# Fitting two helices to a crustacean lectin domain

Start with a phenylalanine. It sits on a strand of our target, a C-type lectin domain-containing protein from Decapoda, and offers a binder a broad aromatic face to rest against.

Here is the target: MKAMILLAGILLFAGGQGCDVGWVQIQESCFMFHMNVMLSWQDARAFCQDSESDLAKVVDGDTHRGVYVYIHTYGLSGSFWLGASDTASEGDWVWVTDDTRVEKGTPYWALGYNIFGFNQEPTGGPDENCLALDEERKYFFNDASCNLTYHPICMK

And here is our starting minibinder, 88 residues long: MLDEIRKLVKEFAKKLDVDDEIRRKYEKAFDRILELLEENENSSKSKLIDLAYEEFIELHEQLLEDPNPDVHKAFFKIARKIAKVLKQ

Predicted complex (target, then binder):
């Protein structure tokens, strides 16, 4: 049993803020999880931008936990794109909405497994330049090929 | 190999500075890892590492309850050490 999932009511029902219909408030922002499309990172970003939003920025533990709890409460599946990339400078991950750095040492990066053993992501190098919430790593951060097709999470 | 991992886990637990709830999550995961490794001691090294990885992923998920970076830093430290022993 995953007892921390059962705290969803405290996090997910912090309503009363004026998020548009179909958007859910997590912390101070409105999020929409688009389960009907799976797109490359660039196309997912364009998809969000068509609705006056952008791919989600997850910058603190309470937001990360809130996103995780929402996914599990509503039984969502698959991996999701977030709004960060290191395409401009390899290894330098930035949130594309404001060019601020994705924090090094953040507890949000997944445990990776490769021929060198277990290591905290990102470990993928120049072929994995886009940030995902990785279903197989329990929705911790993973660097992924931007050409993979995942669900957009939009934020405004 | 099992004895080395038992020693690592015991020494890690002595140094772990977390509340009791988090400590129990670590201890339960370690017990499960040791059980799986013992049950599969004749399996390939890659199989043993895969089993350990899956248990660490389960533990990592449970640690989302406490986003304290120090709790998560300890997690990566022990995961790396156990994987290193299994690769020997």
């Amino acid at each position: 049993m995953k007892a921390m999932i059962l705290l969803a009511g405290i996090l997910l029902f912090a309503g009363g803020q004026g998020c548009d219909v179909g958007w859910v408030q997590i912390q101070e922002s409105c999020f929409m999880f688009h389960m009907n499309v799976m797109l490359s990172w660039q196309d997912a970003r364009a998809f969000c931008q068509d609705s006056e939003s952008d791919l989600a920025k997850v910058v603190d533990g309470d937001t990360h936990r809130g996103v995780y709890v929402y996914i599990h409460t509503y039984g969502l599946s698959g991996s999701f794109w977030l709004g960060a990339s290191d395409t401009a400078s390899e290894g330098d991950w930035v949130w594309v909405t404001d060019d601020t750095r994705v924090e090094k040492g953040t507890p949000y990066w997944a445990l990776g497994y490769n021929i060198f053993g277990f290591n905290q992501e990102p470990t993928g190098g120049p072929d994995e330049n886009c940030l995902a919430l990785d279903e197989e790593r329990k929705y911790f951060f993973n660097d992924a090929s931007c050409n993979l097709t995942y669900h957009p999470i939009c934020m405004k | 190999m099992l004895d080395e991992i038992r020693k690592l886990v015991k020494e890690f637990a002595k140094k772990l500075d977390v509340d009791d709830e988090i400590r129990r999550k670590y201890e339960k995961a370690f017990d499960r890892i040791l059980e799986l490794l013992e049950e599969n001691e004749n399996s390939s090294k890659s199989k043993l590492i895969d089993l350990a990885y899956e248990e660490f992923i389960e533990l990592h998920e449970q640690l989302l309850e406490d986003p304290n970076p120090d709790v998560h830093k300890a997690f990566f430290k022990i995961a790396r050490k156990i994987a290193k022993v299994l690769k020997q």

Every structure and outcome you will meet comes from computation, with no binding measured in the laboratory.

That phenylalanine is the target's F118. Together with L111 and Y113, it forms a hydrophobic patch, while Y68, K138 and F140 make up a more mixed surface. The binder covers the site with helices 3 and 4. Each step edits the current lead, our best design so far, and is judged against it.

## Contacts along helices 3 and 4

We begin with H60Y/E61D, and predicted affinity falls sharply. In the lead, helix 3 lays H60 against the target's A110 and F140, while E61 hydrogen-bonds to Y68 and forms a salt bridge with K138. Tyrosine may be too bulky, or aspartate too short, but the variant has no reliable placement on the target to inspect.

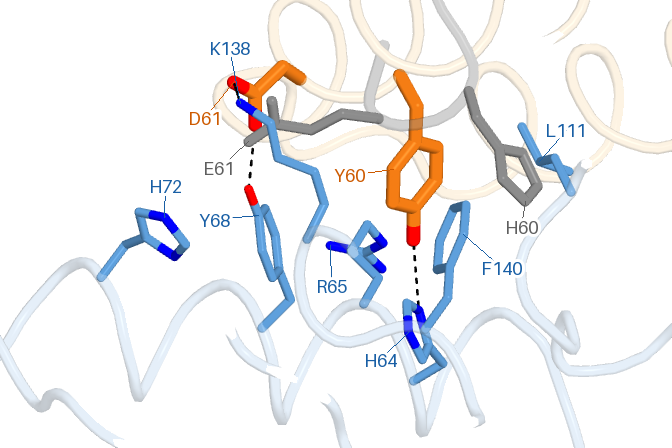
Binder edits H60Y/E61D near target Y68, K138 and F140, with old side chains gray, new ones orange and target residues blue. Here and below, any dashes link polar atoms that lie close in one sampled model; the text counts only contacts that most of the models share.

Next comes H72L/A83M, predicted to be very harmful. On helix 4, the binder's H72 rests on target P107 and its A83 on F118. Methionine could crowd the space that alanine fills, though with the binding geometry unresolved, we cannot single out either edit.

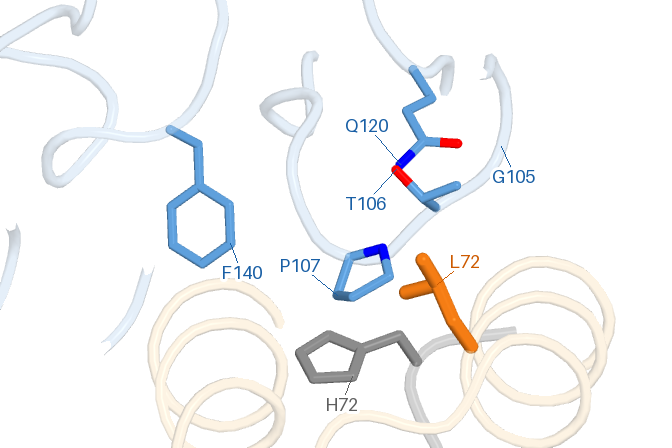
Binder edit H72L beside target T106 and P107.

With I49M/E65D/F75G, the modelled interface deteriorates badly. The lead's I49 meets target Y113 and F118, E65 grazes R65, and F75 covers L111. Glycine removes that cover and tends to destabilize helices, a plausible cause, although again no dependable complex emerges.

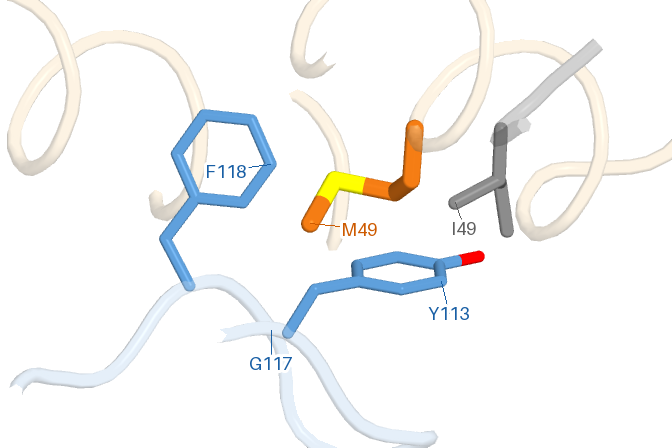
Binder edit I49M beside target Y113 and F118.

## The surface around target Y68 and F140

Now take I57L/L64M on helix 3: predicted affinity rises. Binder position 57 keeps its contact with target K138 but lets go of R137. At 64, methionine retains the target's Y68 and F140 and also reaches its H64. The longer, flexible side chain may fit this aromatic cluster better, though leucine's preference for helices could contribute too. Both edits enter the current lead.

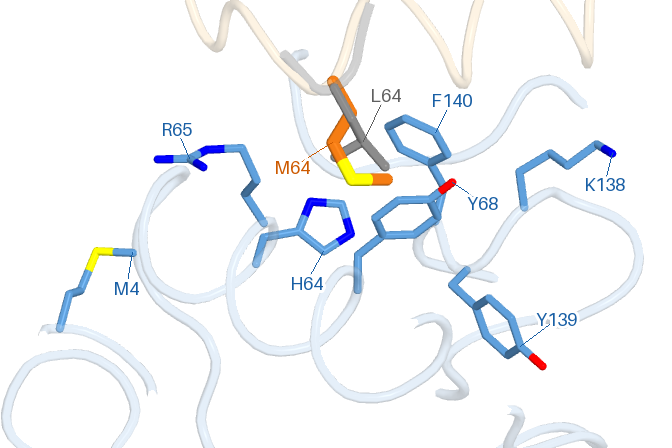
Binder edit L64M among target H64, Y68 and F140.

H60Q/P67L is predicted to be harmful. The binder's Q60 still touches target A110 and F140 and adds hydrogen bonds to the backbone of W109 and L111. In the binder's loop, L67 finds target G61, where proline had no stable partner. These gains do not explain the loss, so we keep the lead and a lesson: extra contacts need not mean a better design.

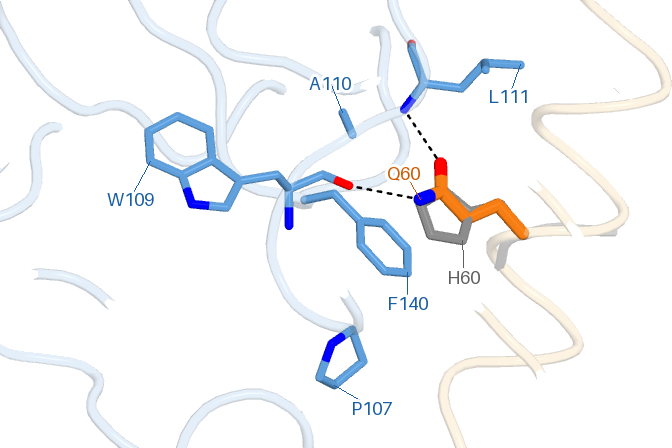
Binder edit H60Q near target W109, L111 and F140.

## The patch around target L111 and F118

For Y53F/L63Y/R80G, predicted affinity drops steeply. Without its hydroxyl, the ring at 53 on helix 3 loses a hydrogen bond to the target's L111 backbone, while extending its contacts to G112 and R137. The binder's Y63 newly touches target P107. Glycine at 80 removes a side chain that only brushed the target, but it may loosen helix 4, where A79 slips off target L111. The blame cannot be divided.

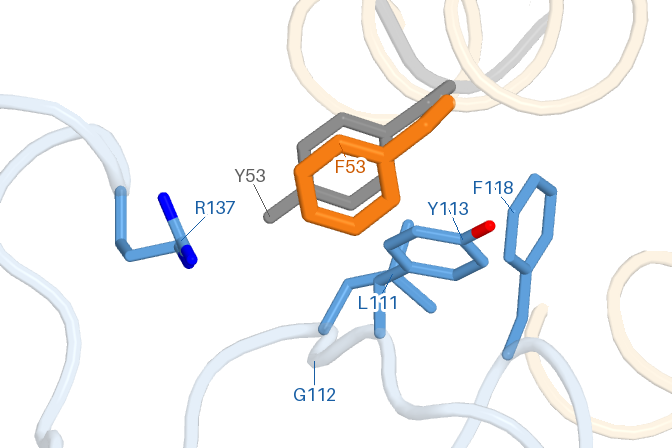
Binder edit Y53F among target L111, Y113, F118 and R137.

Try Y53F/H60Q/E65D, and the modelled interface deteriorates, though less severely. The binder's F53 and Q60 repeat their earlier contacts, and D65 forms a salt bridge with target R65. Meanwhile, binder P69 loses its backbone hydrogen bond to target T106. The new charge pair is not enough to carry the combination.

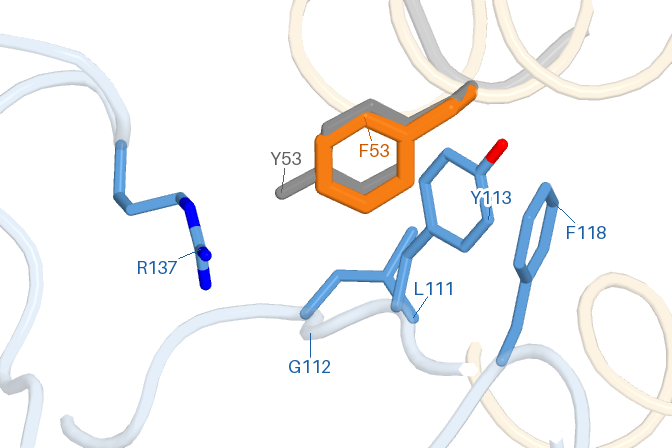
Binder edit Y53F near target L111, G112 and Y113.

The step I49L/A83S/K87M is predicted to be helpful. On helix 3, L49 keeps isoleucine's partners, target Y113 and F118. On helix 4, S83 adds contact with G117 and a hydrogen bond to the F118 backbone. M87 gives up lysine's bond to the target's I115 backbone but lies against F116 and G117, and the binder's K84 now bonds to the F116 backbone. A small hydroxyl and a flexible nonpolar chain plausibly suit this loop, which offers both backbone groups and a ring. All three edits are carried forward, sharing the credit.

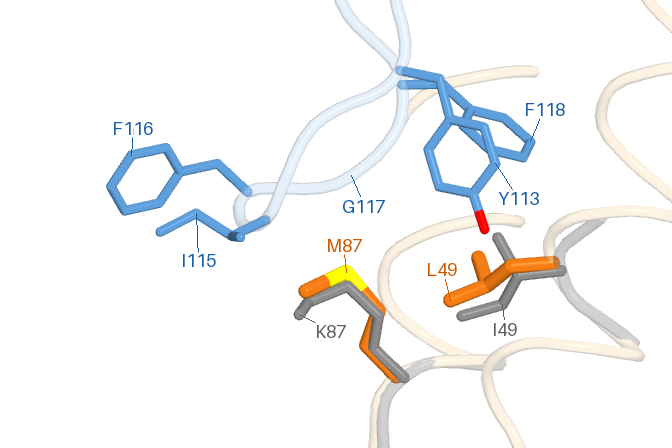
Binder edits I49L/K87M beside target Y113, F116, G117 and F118.

From this new lead, L49M/F56A/E58P makes predicted affinity fall a long way. The binder's M49 keeps its partners and adds target G117. But A56 no longer reaches target L111, and P58 forfeits the salt bridge to K138. Removing a ring from the patch and putting proline inside helix 3 are both likely costs.

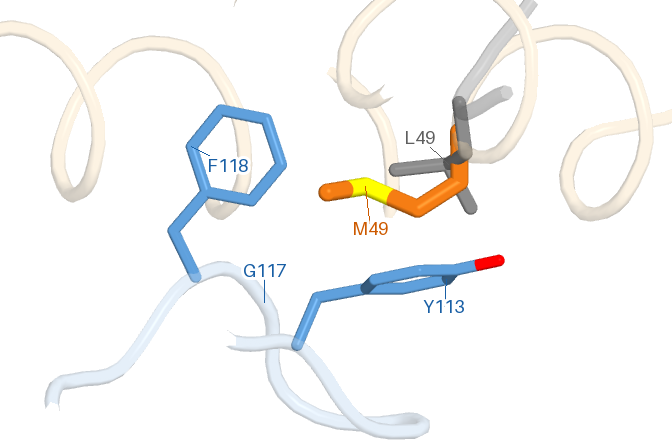
Binder edit L49M beside target Y113, G117 and F118.

## The target's T106 to A110 loop and its surroundings

The modelled interface deteriorates with E65Q/H72G. Binder position 65 had hardly any contact to lose. Its H72, however, lay against target T106 and P107, and glycine leaves both; binder P69 and F76 also lose hold of T106. This suggests that the histidine helps seat helix 4 on the loop.

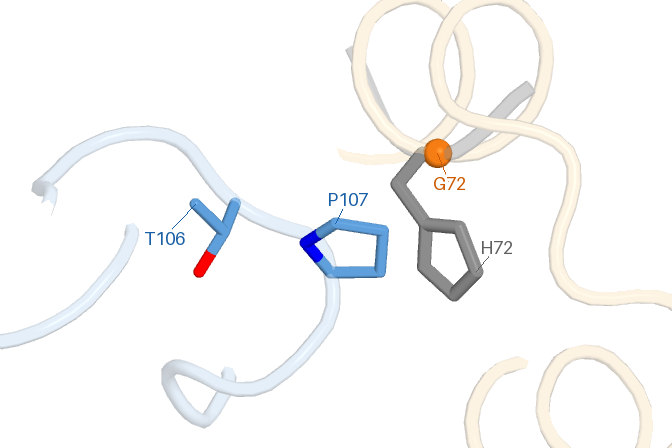
Binder edit H72G beside target T106 and P107.

H60Q/R80G lowers predicted affinity. The binder's Q60 again bonds to the target's W109 and L111 backbone, while G80 stays marginal and A79 loses target F118. Every step containing H60Q has fallen behind, perhaps because a flat ring fits better between target A110 and F140, but it has always had company.

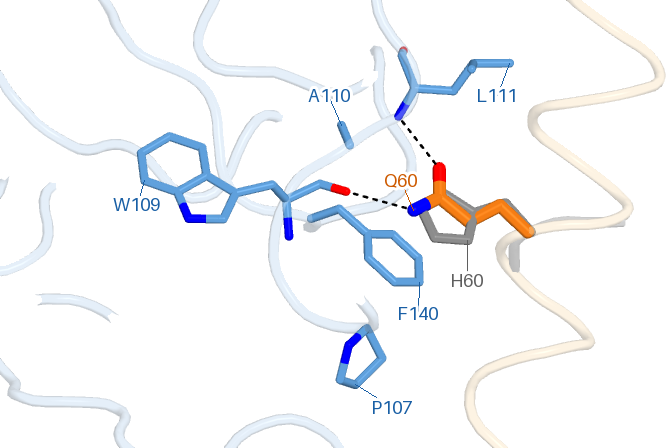
Binder edit H60Q near target W109, A110, L111 and F140.

What about F56I/M64V/P69I? It is predicted to be harmful. The binder's I56 still touches target L111 and F118, but the shorter V64 cannot reach the target's H64, and I69 replaces a backbone hydrogen bond to T106 with simple packing. Valine and isoleucine also branch close to the backbone, which may suit these helices poorly.

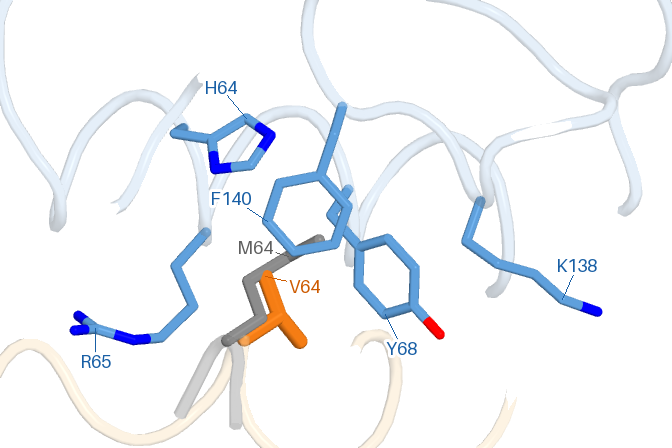
Binder edit M64V among target H64, Y68 and F140.

## Charges and rings on helix 3

E58D/E65A is predicted to be harmless. The binder's shorter D58 preserves the salt bridge to target K138, and A65 skims R65 much as glutamate did. Either acid seems to serve at 58, but with nothing gained, the lead stays.

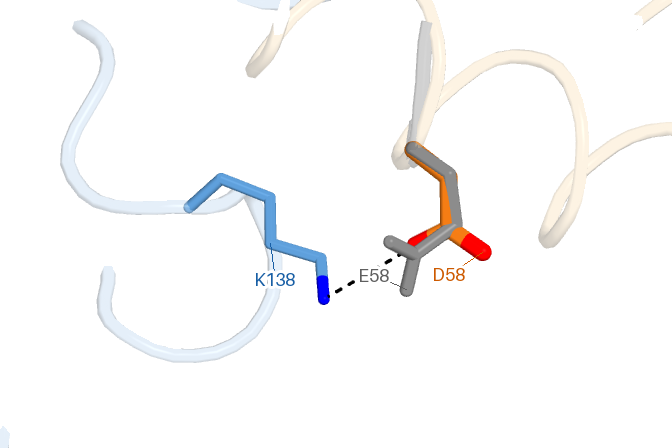
Binder edit E58D beside target K138.

With Y53F/P67L, predicted affinity holds about level, and again we keep the lead. The binder's F53 loses the bond to target L111 but keeps its packing, while L67 spreads across target G61, H64, P107 and Y108. Either the hydroxyl is dispensable or the loop contacts compensate, so we should not pin the earlier losses on Y53F alone.

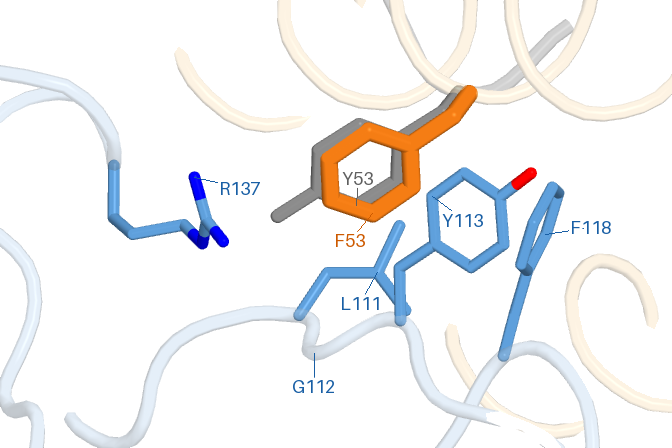
Binder edit Y53F against target L111, Y113 and F118.

Y53V/E61A/A79L is predicted to be severely harmful. It removes the binder's ring from the hydrophobic patch, deletes the acid serving target Y68 and K138, and enlarges an alanine lying against L111 and F118. Any of these could matter, and no trustworthy arrangement of the complex is found to distinguish them.

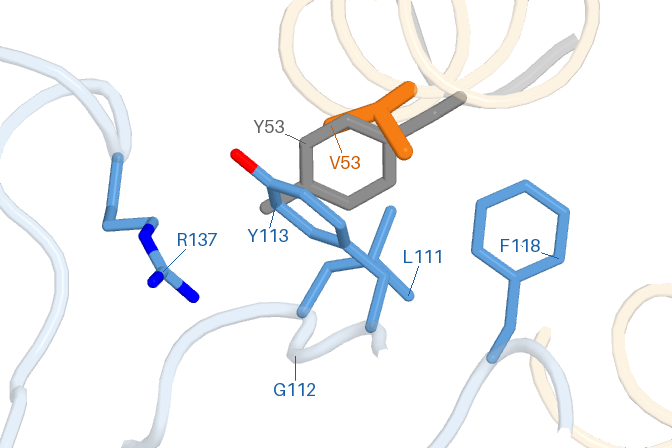
Binder edit Y53V near target L111, Y113 and F118.

## What this target wants

Our best design carries I49L/I57L/L64M/A83S/K87M, and its confidently modelled interface improves on the start: MLDEIRKLVKEFAKKLDVDDEIRRKYEKAFDRILELLEENENSSKSKLLDLAYEEFLELHEQLMEDPNPDVHKAFFKIARKISKVLMQ

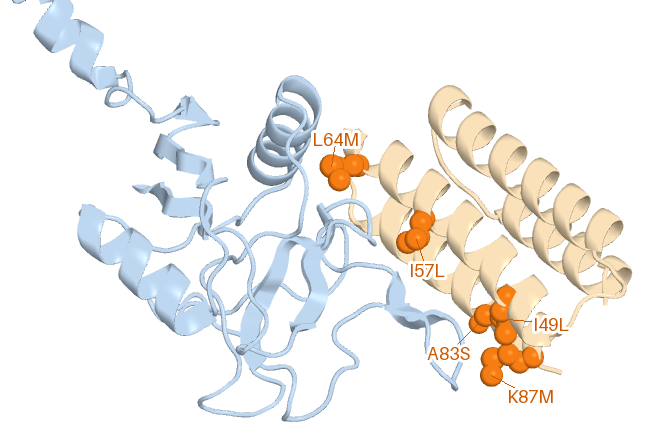
The whole final complex, with the target pale blue, the binder pale orange and side chains that differ from the start as orange spheres.

Remember that these edits came in groups, so advice on any single position is an inference. The predictions favor aromatic rings at binder positions 53, 56 and 75 over the target's L111 and F118 patch, supported by L49, F76 and a small residue at 79. They favor serine at 83 and methionine at 87 along the target's F116 to F118 stretch, and histidine at 72 against T106 and P107.

On the mixed surface, they favor leucine at binder position 57, histidine at 60, methionine at 64, glutamate at 61 for target Y68 and K138, and either acid at 58. Position 65 appears to ask little. Avoid glycine or new proline within the helices, stripping rings from the patch, and trusting an added hydrogen bond to raise predicted affinity by itself.